Predicted effects of paired mutations in a nanobody against a DUF302 domain-containing protein

The target is a DUF302 domain-containing protein from Bacteroidota, and the binder is a nanobody. Residues are numbered sequentially along each chain, not by an antibody scheme.

Target sequence: METQYTVTHISVKLESGFAEFTRELEAALGRLDVPALTKAGHDAEATTLAIKAMQGEDGMTLFNIEDLGHLLSLNGPSRTAKRYFVGNYLRASQIISTDIRLGLYAPLRVLVYEAEDQTAYAEYDLPSSQFSMFGDELITKSGFGLDTKLKNIITLADEWAKLKN
Starting nanobody sequence: QVQLQESGGGLVQAGGSLRLSCAASGNISNIKLSGWYRQAPGKEREFVAGIRSSGRTKYADSVKGRFTISRDNAKNTVYLQMNSLKPEDTAVYYCAVMDLYISPNEPPTHYWGQGTQVTVSS

Backbone model:
Amino acid sequence: METQYTVTHISVKLESGFAEFTRELEAALGRLDVPALTKAGHDAEATTLAIKAMQGEDGMTLFNIEDLGHLLSLNGPSRTAKRYFVGNYLRASQIISTDIRLGLYAPLRVLVYEAEDQTAYAEYDLPSSQFSMFGDELITKSGFGLDTKLKNIITLADEWAKLKN
Amino acid sequence: QVQLQESGGGLVQAGGSLRLSCAASGNISNIKLSGWYRQAPGKEREFVAGIRSSGRTKYADSVKGRFTISRDNAKNTVYLQMNSLKPEDTAVYYCAVMDLYISPNEPPTHYWGQGTQVTVSS
Repeated sequence: METQYTVTHISVKLESGFAEFTRELEAALGRLDVPALTKAGHDAEATTLAIKAMQGEDGMTLFNIEDLGHLLSLNGPSRTAKRYFVGNYLRASQIISTDIRLGLYAPLRVLVYEAEDQTAYAEYDLPSSQFSMFGDELITKSGFGLDTKLKNIITLADEWAKLKN
Repeated sequence: QVQLQESGGGLVQAGGSLRLSCAASGNISNIKLSGWYRQAPGKEREFVAGIRSSGRTKYADSVKGRFTISRDNAKNTVYLQMNSLKPEDTAVYYCAVMDLYISPNEPPTHYWGQGTQVTVSS
């Protein structure tokens, strides 16, 4: 079965540079602690405590970073680009329990790159626009919440990175 | 709307200390970044210190080690402890906050206090 839906794409022209912005974004995000999750096992309370302990600003956790600039060097000069996988682990568990197909869209993806003129951009698809495809009120509401959280952490990192020492 | 009120300025001898306060009121639920700026006569306003809701801080190089920014969330107040003051610290000090209230397509809004004078005599 084939389903089409409309996605809202967000492109943020950053006022700070790529290096400064990515440093501040990474500093604001929590870090996924796989050993702690493994130690908690199947104990729901222990798992919840471990997840809460690893959360960053606004509850956002960094799951992975991929250096796309290095990948691009296979076909030309290296470029400055990073792809971030970010999200809220507790919220993700709730929406995936409601509809397992949400595992495709959680964690969220954010691309940060430097254009040819050295201007940095942060780009992502608006979570609510992706999540609303599944026709579930809880999932759609979670999407709107993540819209705000994603805007906030990107905006804060950019504003903080702009402050000159 | 956010209103900011600075206090704690005044005249002090070089080497002395002052503590500035900035009390925030109004619609303050989305304030995530607060800071202090200063402007000396004939100069541009410059960043002094900033603090995020997470507690992370940043300082201008000219004040590192001498000034400390802190926050009391219960009172919605931001402080600047200024130690080892120098005549070049003489300026009007402004409190500023960044409000992230509003939709994903709106830029953040900055609010400023009216300023408090700090004068450091030699």

All the structures here are computed models, and every verdict on binding is a prediction derived from the modelled interface, not a measurement.

The first trial makes two mutations in the starting nanobody, L to F at position 33 in CDR1 and L to F at position 100 in CDR3. In this first reference, L33 lies against the target's W160, while L100 contacts N152, T155 and L156 of the target. Predicted binding is weaker with the pair, so the starting design stays the reference. F33 keeps W160 and adds the target's L163, but F100 loses T155. The larger aromatic rings may fit this surface less well than leucine does, though the trial cannot say which one costs more.

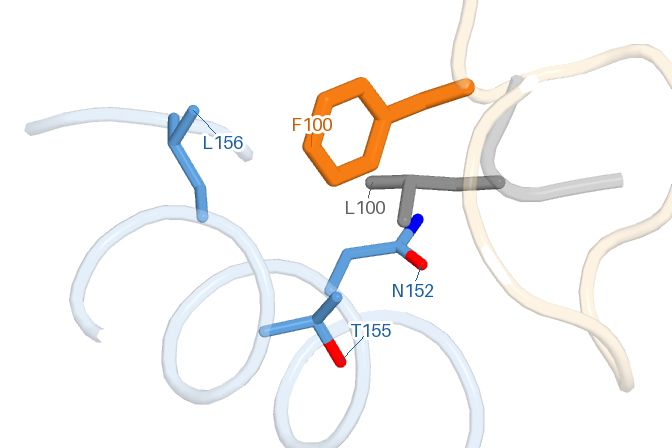
Close-up of L100F, with the old side chain in gray, the new one in orange and the target's N152, T155 and L156 in blue. Throughout, dashed lines are the polar contacts of just the one model drawn; some don't hold up in repeat predictions, and the text doesn't count them.

The second trial combines K to Y at position 32 in CDR1 with G to Y at position 50 in CDR2. K32 rests on the target's L156, and G50 makes only slight contact with W160. The pair is computed to be strongly unfavorable, and the reference does not change. The model settles on no reliable placement for either tyrosine, so new contacts cannot be read from it. One possible factor is the loss of the positive charge at position 32, but the bulk added at position 50 is not separated from it.

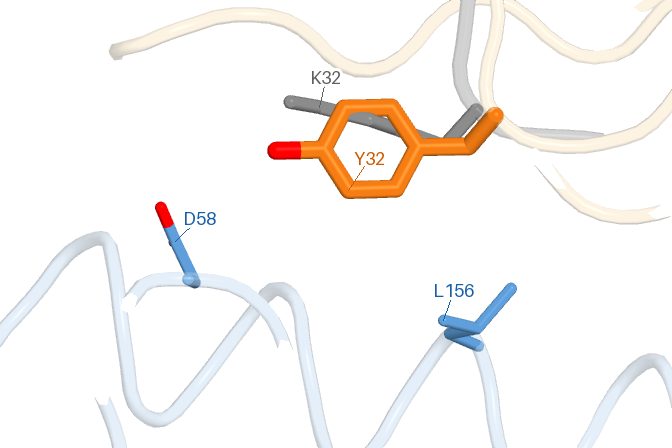
Close-up of K32Y, with the target's D58 and L156 drawn.

Trial three changes K to R at position 32 and L to I at position 33. Before the change, K32 touches the target's L156 and L33 touches W160. The pair is predicted to improve binding and becomes the new reference. R32 keeps L156 and adds a salt bridge with the target's D58, while I33 reaches L156, E159 and W160. Elsewhere, the binder's R52 loses its contact with L156, and the backbone of S103 loses a hydrogen bond to K151. The added charge pairing is a plausible source of the gain, although I33 arrives at the same time.

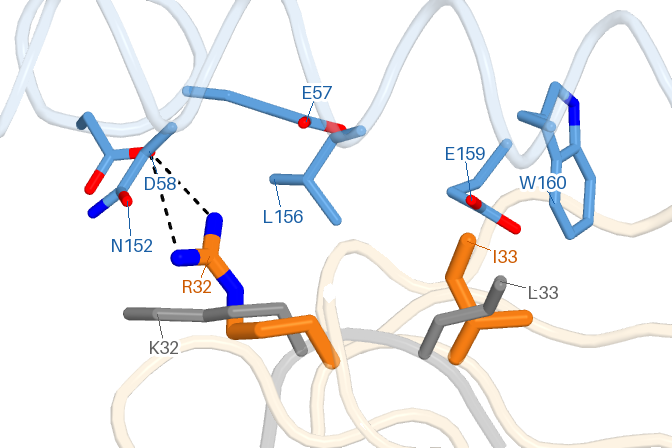
Close-up of K32R and L33I, with the target's E57, D58, N152, L156, E159 and W160 drawn.

The fourth trial makes the mutations I to Y at position 51 in CDR2 and Y to F at position 101 in CDR3. I51 has a marginal contact with the target's W160, and Y101 has equally light ones with T148 and N152. The predicted effect is neutral, and the reference stands. Y51 still only grazes W160, and F101 keeps just the light contact with N152. R52 regains L156 and the S103 backbone regains its hydrogen bond to K151, without a visible benefit. Side chains that contribute so little contact may simply have little influence.

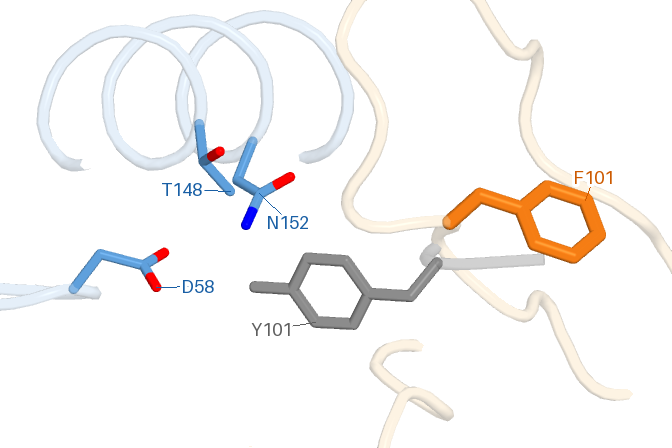
Close-up of Y101F, with the target's D58, T148 and N152 drawn.

In trial five, both mutations fall in CDR2: R to L at position 52 and S to N at position 54. R52 forms a salt bridge with the target's E57 and lies on W160, while S54 touches E57 lightly. Predicted binding is essentially unchanged, and the pair is not carried forward. L52 gives up the salt bridge but covers both L156 and W160, and N54 makes light contact with A27 and E57. Greater nonpolar contact may compensate for the lost charge pairing.

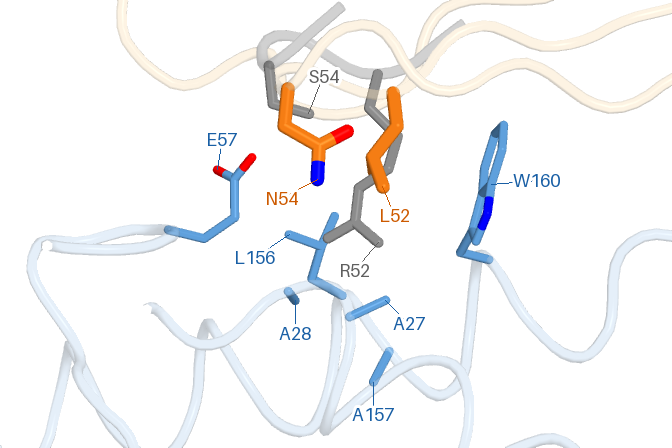
Close-up of R52L and S54N, with the target's A27, A28, E57, L156, A157 and W160 drawn.

Trial six takes two CDR3 positions, with M to L at position 98 and Y to A at position 101. M98 sits against the target's L156 and E159, and Y101 lightly touches T148 and N152. The predicted effect is positive, and this variant becomes the reference. Yet the listed contacts shrink: L98 keeps E159 but not L156, and A101 keeps only the light touch on N152. The contacts therefore do not explain the gain, and the two mutations cannot be told apart.

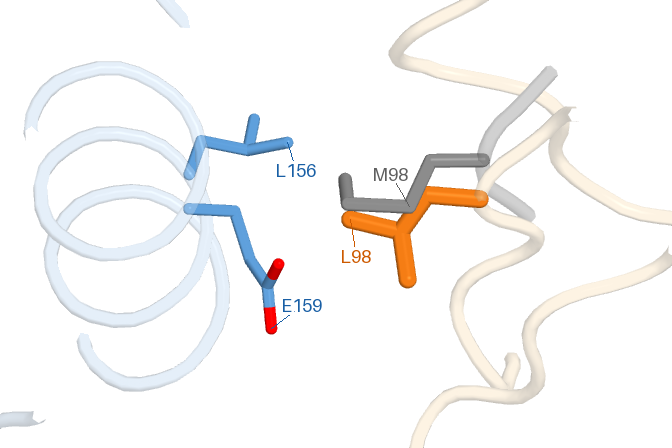
Close-up of M98L, with the target's L156 and E159 drawn.

The seventh trial pairs R to Y at position 32 with A to T at position 101. R32 holds a salt bridge with the target's D58 and contacts L156, whereas A101 barely meets N152. The pair is predicted to impair binding, so the reference keeps R32 and A101. Y32 still lies on L156 but has no partner for D58, and T101 adds only a light contact with K151. Losing a positive charge beside an acidic residue is a likely contributor, with the effect of T101 unresolved.

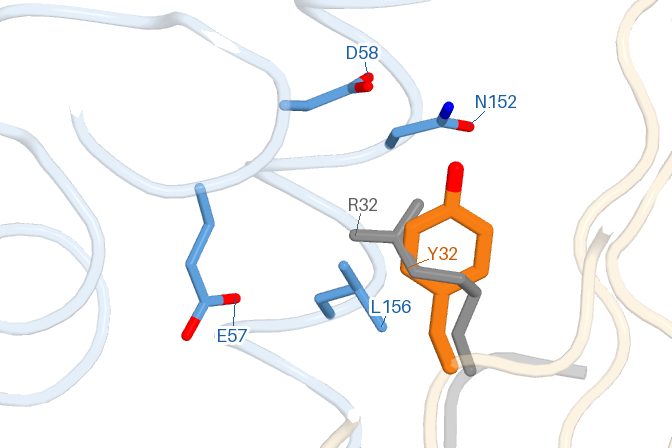
Close-up of R32Y, with the target's E57, D58, N152 and L156 drawn.

In trial eight the mutations are K to V at position 58 in CDR2 and P to W at position 104 in CDR3. The side chain of K58 hydrogen-bonds to the target's backbone at W160 and L163 and also contacts N165. P104 makes a backbone hydrogen bond to K151. The pair is computed to be unfavorable and is set aside. V58 retains W160 and touches K164, but its hydrogen bonds are gone. W104 gains broad contact with I10, L126, D147 and K151, plus backbone hydrogen bonds to T148 and K151. Valine's inability to replace lysine's polar contacts may outweigh that added surface.

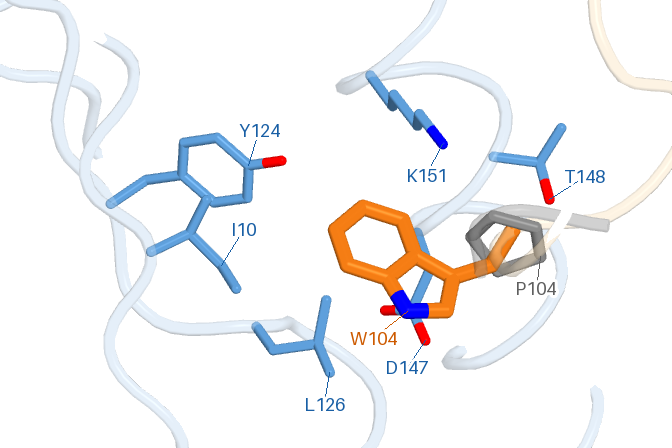
Close-up of P104W, with the target's I10, Y124, L126, D147, T148 and K151 drawn.

The ninth trial brings back R to L at position 52, now with I to R at position 102 in CDR3. R52 again bridges to the target's E57 and lies on W160, and the backbone of I102 hydrogen-bonds to T148. Predicted binding is stronger, and the pair enters the reference. L52 keeps W160, while R102 only brushes T148. Around them, R32 leaves D58 for E57, the A101 backbone gains a hydrogen bond to N152, P104 reaches F144, and S54 loses E57. With R52 gone, R32 may be freer to engage the acidic E57, but the gain cannot be assigned to either mutation.

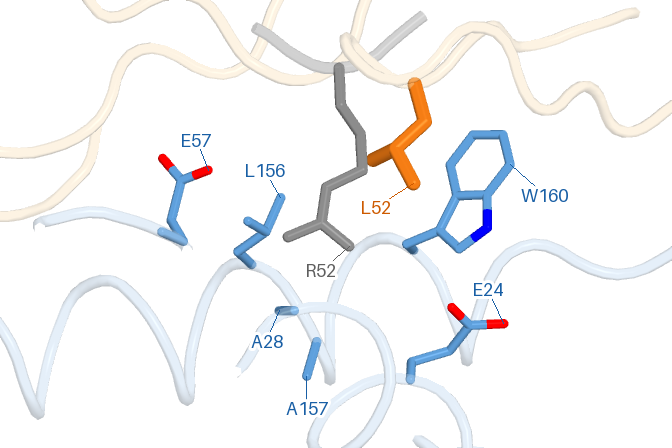
Close-up of R52L, with the target's E24, A28, E57, L156, A157 and W160 drawn.

Trial ten replaces two CDR3 prolines, P to A at position 104 and P to A at position 108. P104 contacts the target's F144, and P108 contacts K151 and T155. The predicted effect is negligible, and the reference retains both prolines. A104 trades F144 for D147 and makes backbone hydrogen bonds to T148 and K151, while A108 touches only T155, and lightly. The E106 backbone gains a hydrogen bond to K151, but R32 loses its contact with E57. The new polar contacts may roughly balance the lost ones.

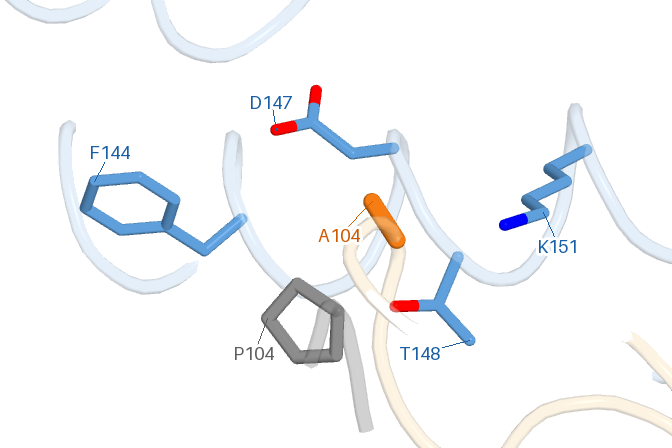
Close-up of P104A, with the target's F144, D147, T148 and K151 drawn.

Trial eleven introduces A to S at position 101 and S to V at position 103. The backbone of A101 hydrogen-bonds to the target's N152, and S103 has a slight contact with T148. The pair is predicted to diminish binding, leaving the reference as it was. S101 loses that hydrogen bond and only skims T148 and N152, and V103 has no lasting contact. R32 returns to a salt bridge with D58, but P104 loses F144 and P108 loses K151. The missing backbone hydrogen bond may be part of the cost.

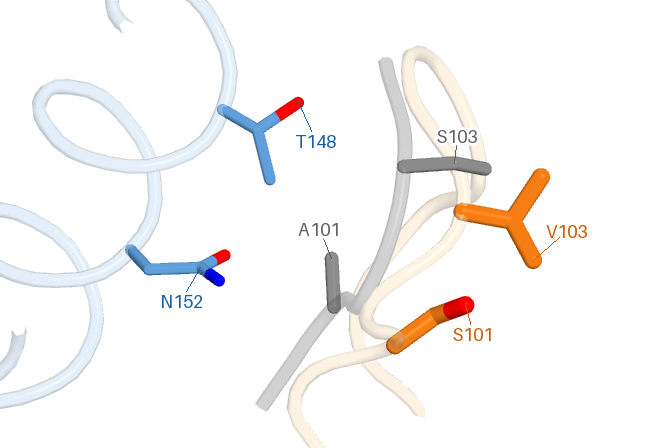
Close-up of A101S and S103V, with the target's T148 and N152 drawn.

The twelfth trial tests I to L at position 33 alongside T to L at position 57 in CDR2. I33 covers the target's L156, E159 and W160, and T57 meets W160 only lightly. The pair is computed to be neither favorable nor unfavorable, and I33 and T57 remain. L33 covers the same three residues, and L57 is as marginal as T57 was. This fits the close similarity of isoleucine and leucine in size and polarity.

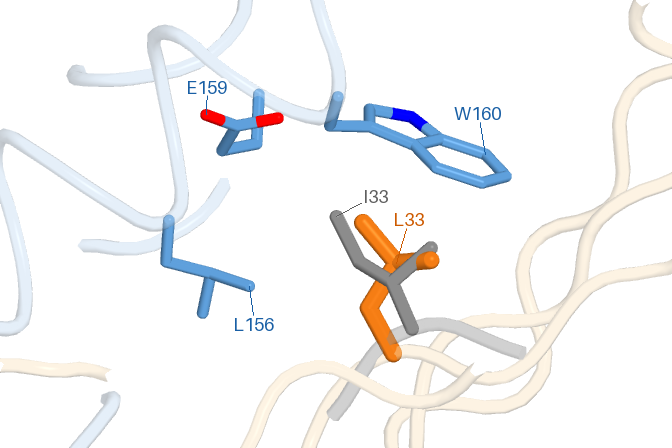
Close-up of I33L, with the target's L156, E159 and W160 drawn.

Trial thirteen joins I to T at position 33 with A to P at position 101. The starting contacts are I33 on the target's L156, E159 and W160, and the A101 backbone hydrogen bond to N152. Predicted binding is far weaker, and neither mutation is kept. T33 loses E159, though it gains a hydrogen bond to W160. P101 keeps its backbone hydrogen bond and also lies against N152. Threonine is smaller and more polar than isoleucine, which may suit this largely nonpolar contact poorly, but P101 could also be responsible.

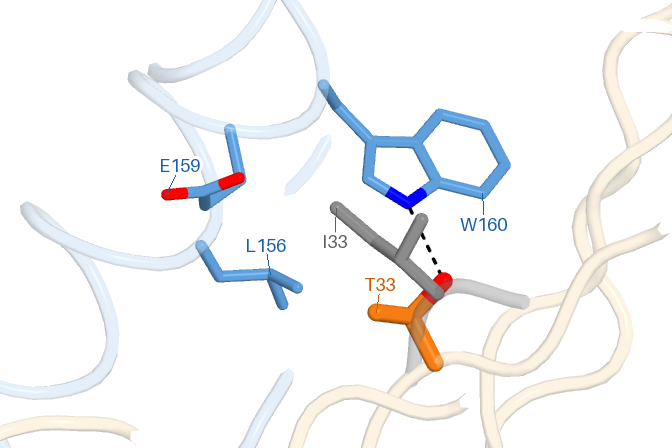
Close-up of I33T, with the target's L156, E159 and W160 drawn.

In the fourteenth trial, S becomes G at position 103 and H becomes F at position 110, both in CDR3. S103 barely reaches the target's T148, while H110 contacts E159 and hydrogen-bonds to it. No meaningful change in binding is predicted, and the reference persists. G103 is as peripheral as S103, and F110 stays against E159 without the hydrogen bond. That bond may therefore add little in this model.

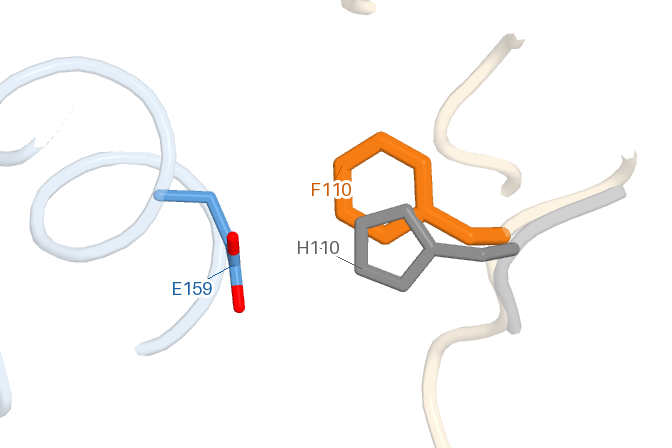
Close-up of H110F, with the target's E159 drawn.

Trial fifteen changes R to Y at position 56 and Y to L at position 59, both in CDR2. R56 forms a salt bridge with the target's E24, and Y59 grazes N165. The predicted effect is again flat, and the pair is not adopted. Y56 loses the salt bridge for a slight contact with W160, and L59 still grazes N165. The charge pair with E24 may contribute little on balance.

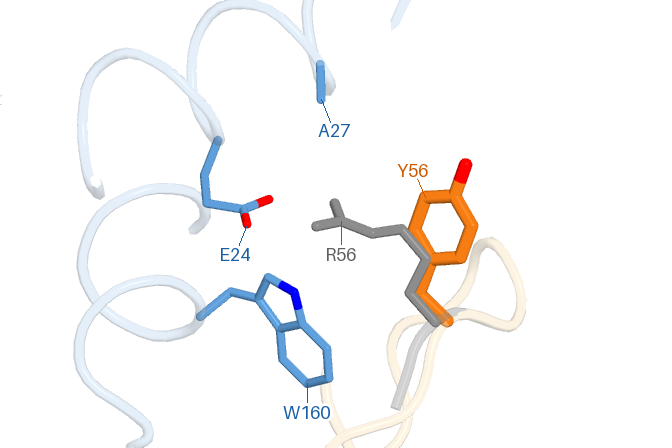
Close-up of R56Y, with the target's E24, A27 and W160 drawn.

The sixteenth trial pairs R to Q at position 32 with L to P at position 52. R32 contacts and salt-bridges the target's E57, and L52 lies on W160. The pair is predicted to impair binding severely, and the reference is retained. Q32 holds no steady contact, while P52 remains on W160. S53 and S54 gain hydrogen bonds to E57, and K58 gains a salt bridge with E24, evidently without compensating. Glutamine's lack of charge is a likely factor, though P52 may matter too.

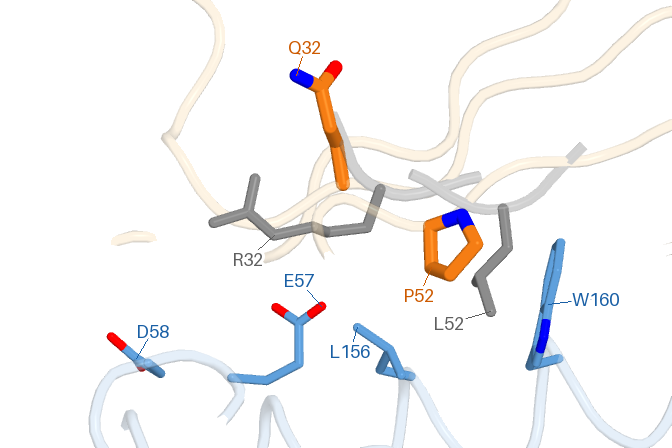
Close-up of R32Q and L52P, with the target's E57, D58, L156 and W160 drawn.

The best design is therefore the variant from the ninth trial, carrying K32R, L33I, R52L, M98L, Y101A and I102R. It is predicted to bind far more strongly than the starting nanobody.

Final nanobody sequence: QVQLQESGGGLVQAGGSLRLSCAASGNISNIRISGWYRQAPGKEREFVAGILSSGRTKYADSVKGRFTISRDNAKNTVYLQMNSLKPEDTAVYYCAVLDLARSPNEPPTHYWGQGTQVTVSS

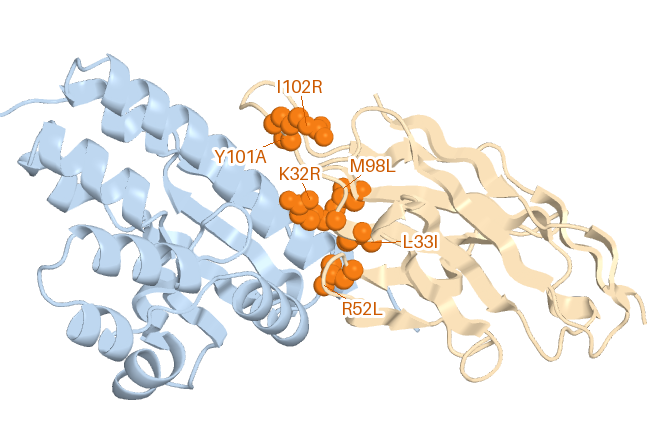
The whole final complex, with the target in pale blue, the binder in pale orange and the side chains that differ from the start as orange spheres.

The predictions favor a binder that places a positive charge near the target's acidic E57 and D58, and nonpolar side chains against L156 and W160. At position 32, arginine is the best supported choice: it arrives in a favorable pair, and replacing it with tyrosine or glutamine appears only in unfavorable ones. Position 33 suits isoleucine or leucine, while phenylalanine and threonine both occur in losing pairs. Leucine serves well at position 52, where the original arginine's salt bridge proves dispensable; proline there is a risk. Lysine at position 58 is worth keeping for its hydrogen bonds to the target's backbone.

In CDR3, leucine at position 98 and alanine at position 101 arrive together in a gain that the contacts do not explain. Serine, threonine and proline at position 101 all appear in losing pairs, so alanine is the safer choice. Leucine at position 100 is preferable to phenylalanine on present evidence, and arginine at position 102 is acceptable, its own benefit unproven. Positions 56 and 110 tolerate the loss of their polar contacts with E24 and E159, and positions 104 and 108 tolerate alanine. The predictions advise against tyrosine at positions 32 and 50 together, and against giving up the lysine at position 58 for extra aromatic surface at position 104. Because every trial changes two residues, these preferences remain provisional until each mutation is tested alone.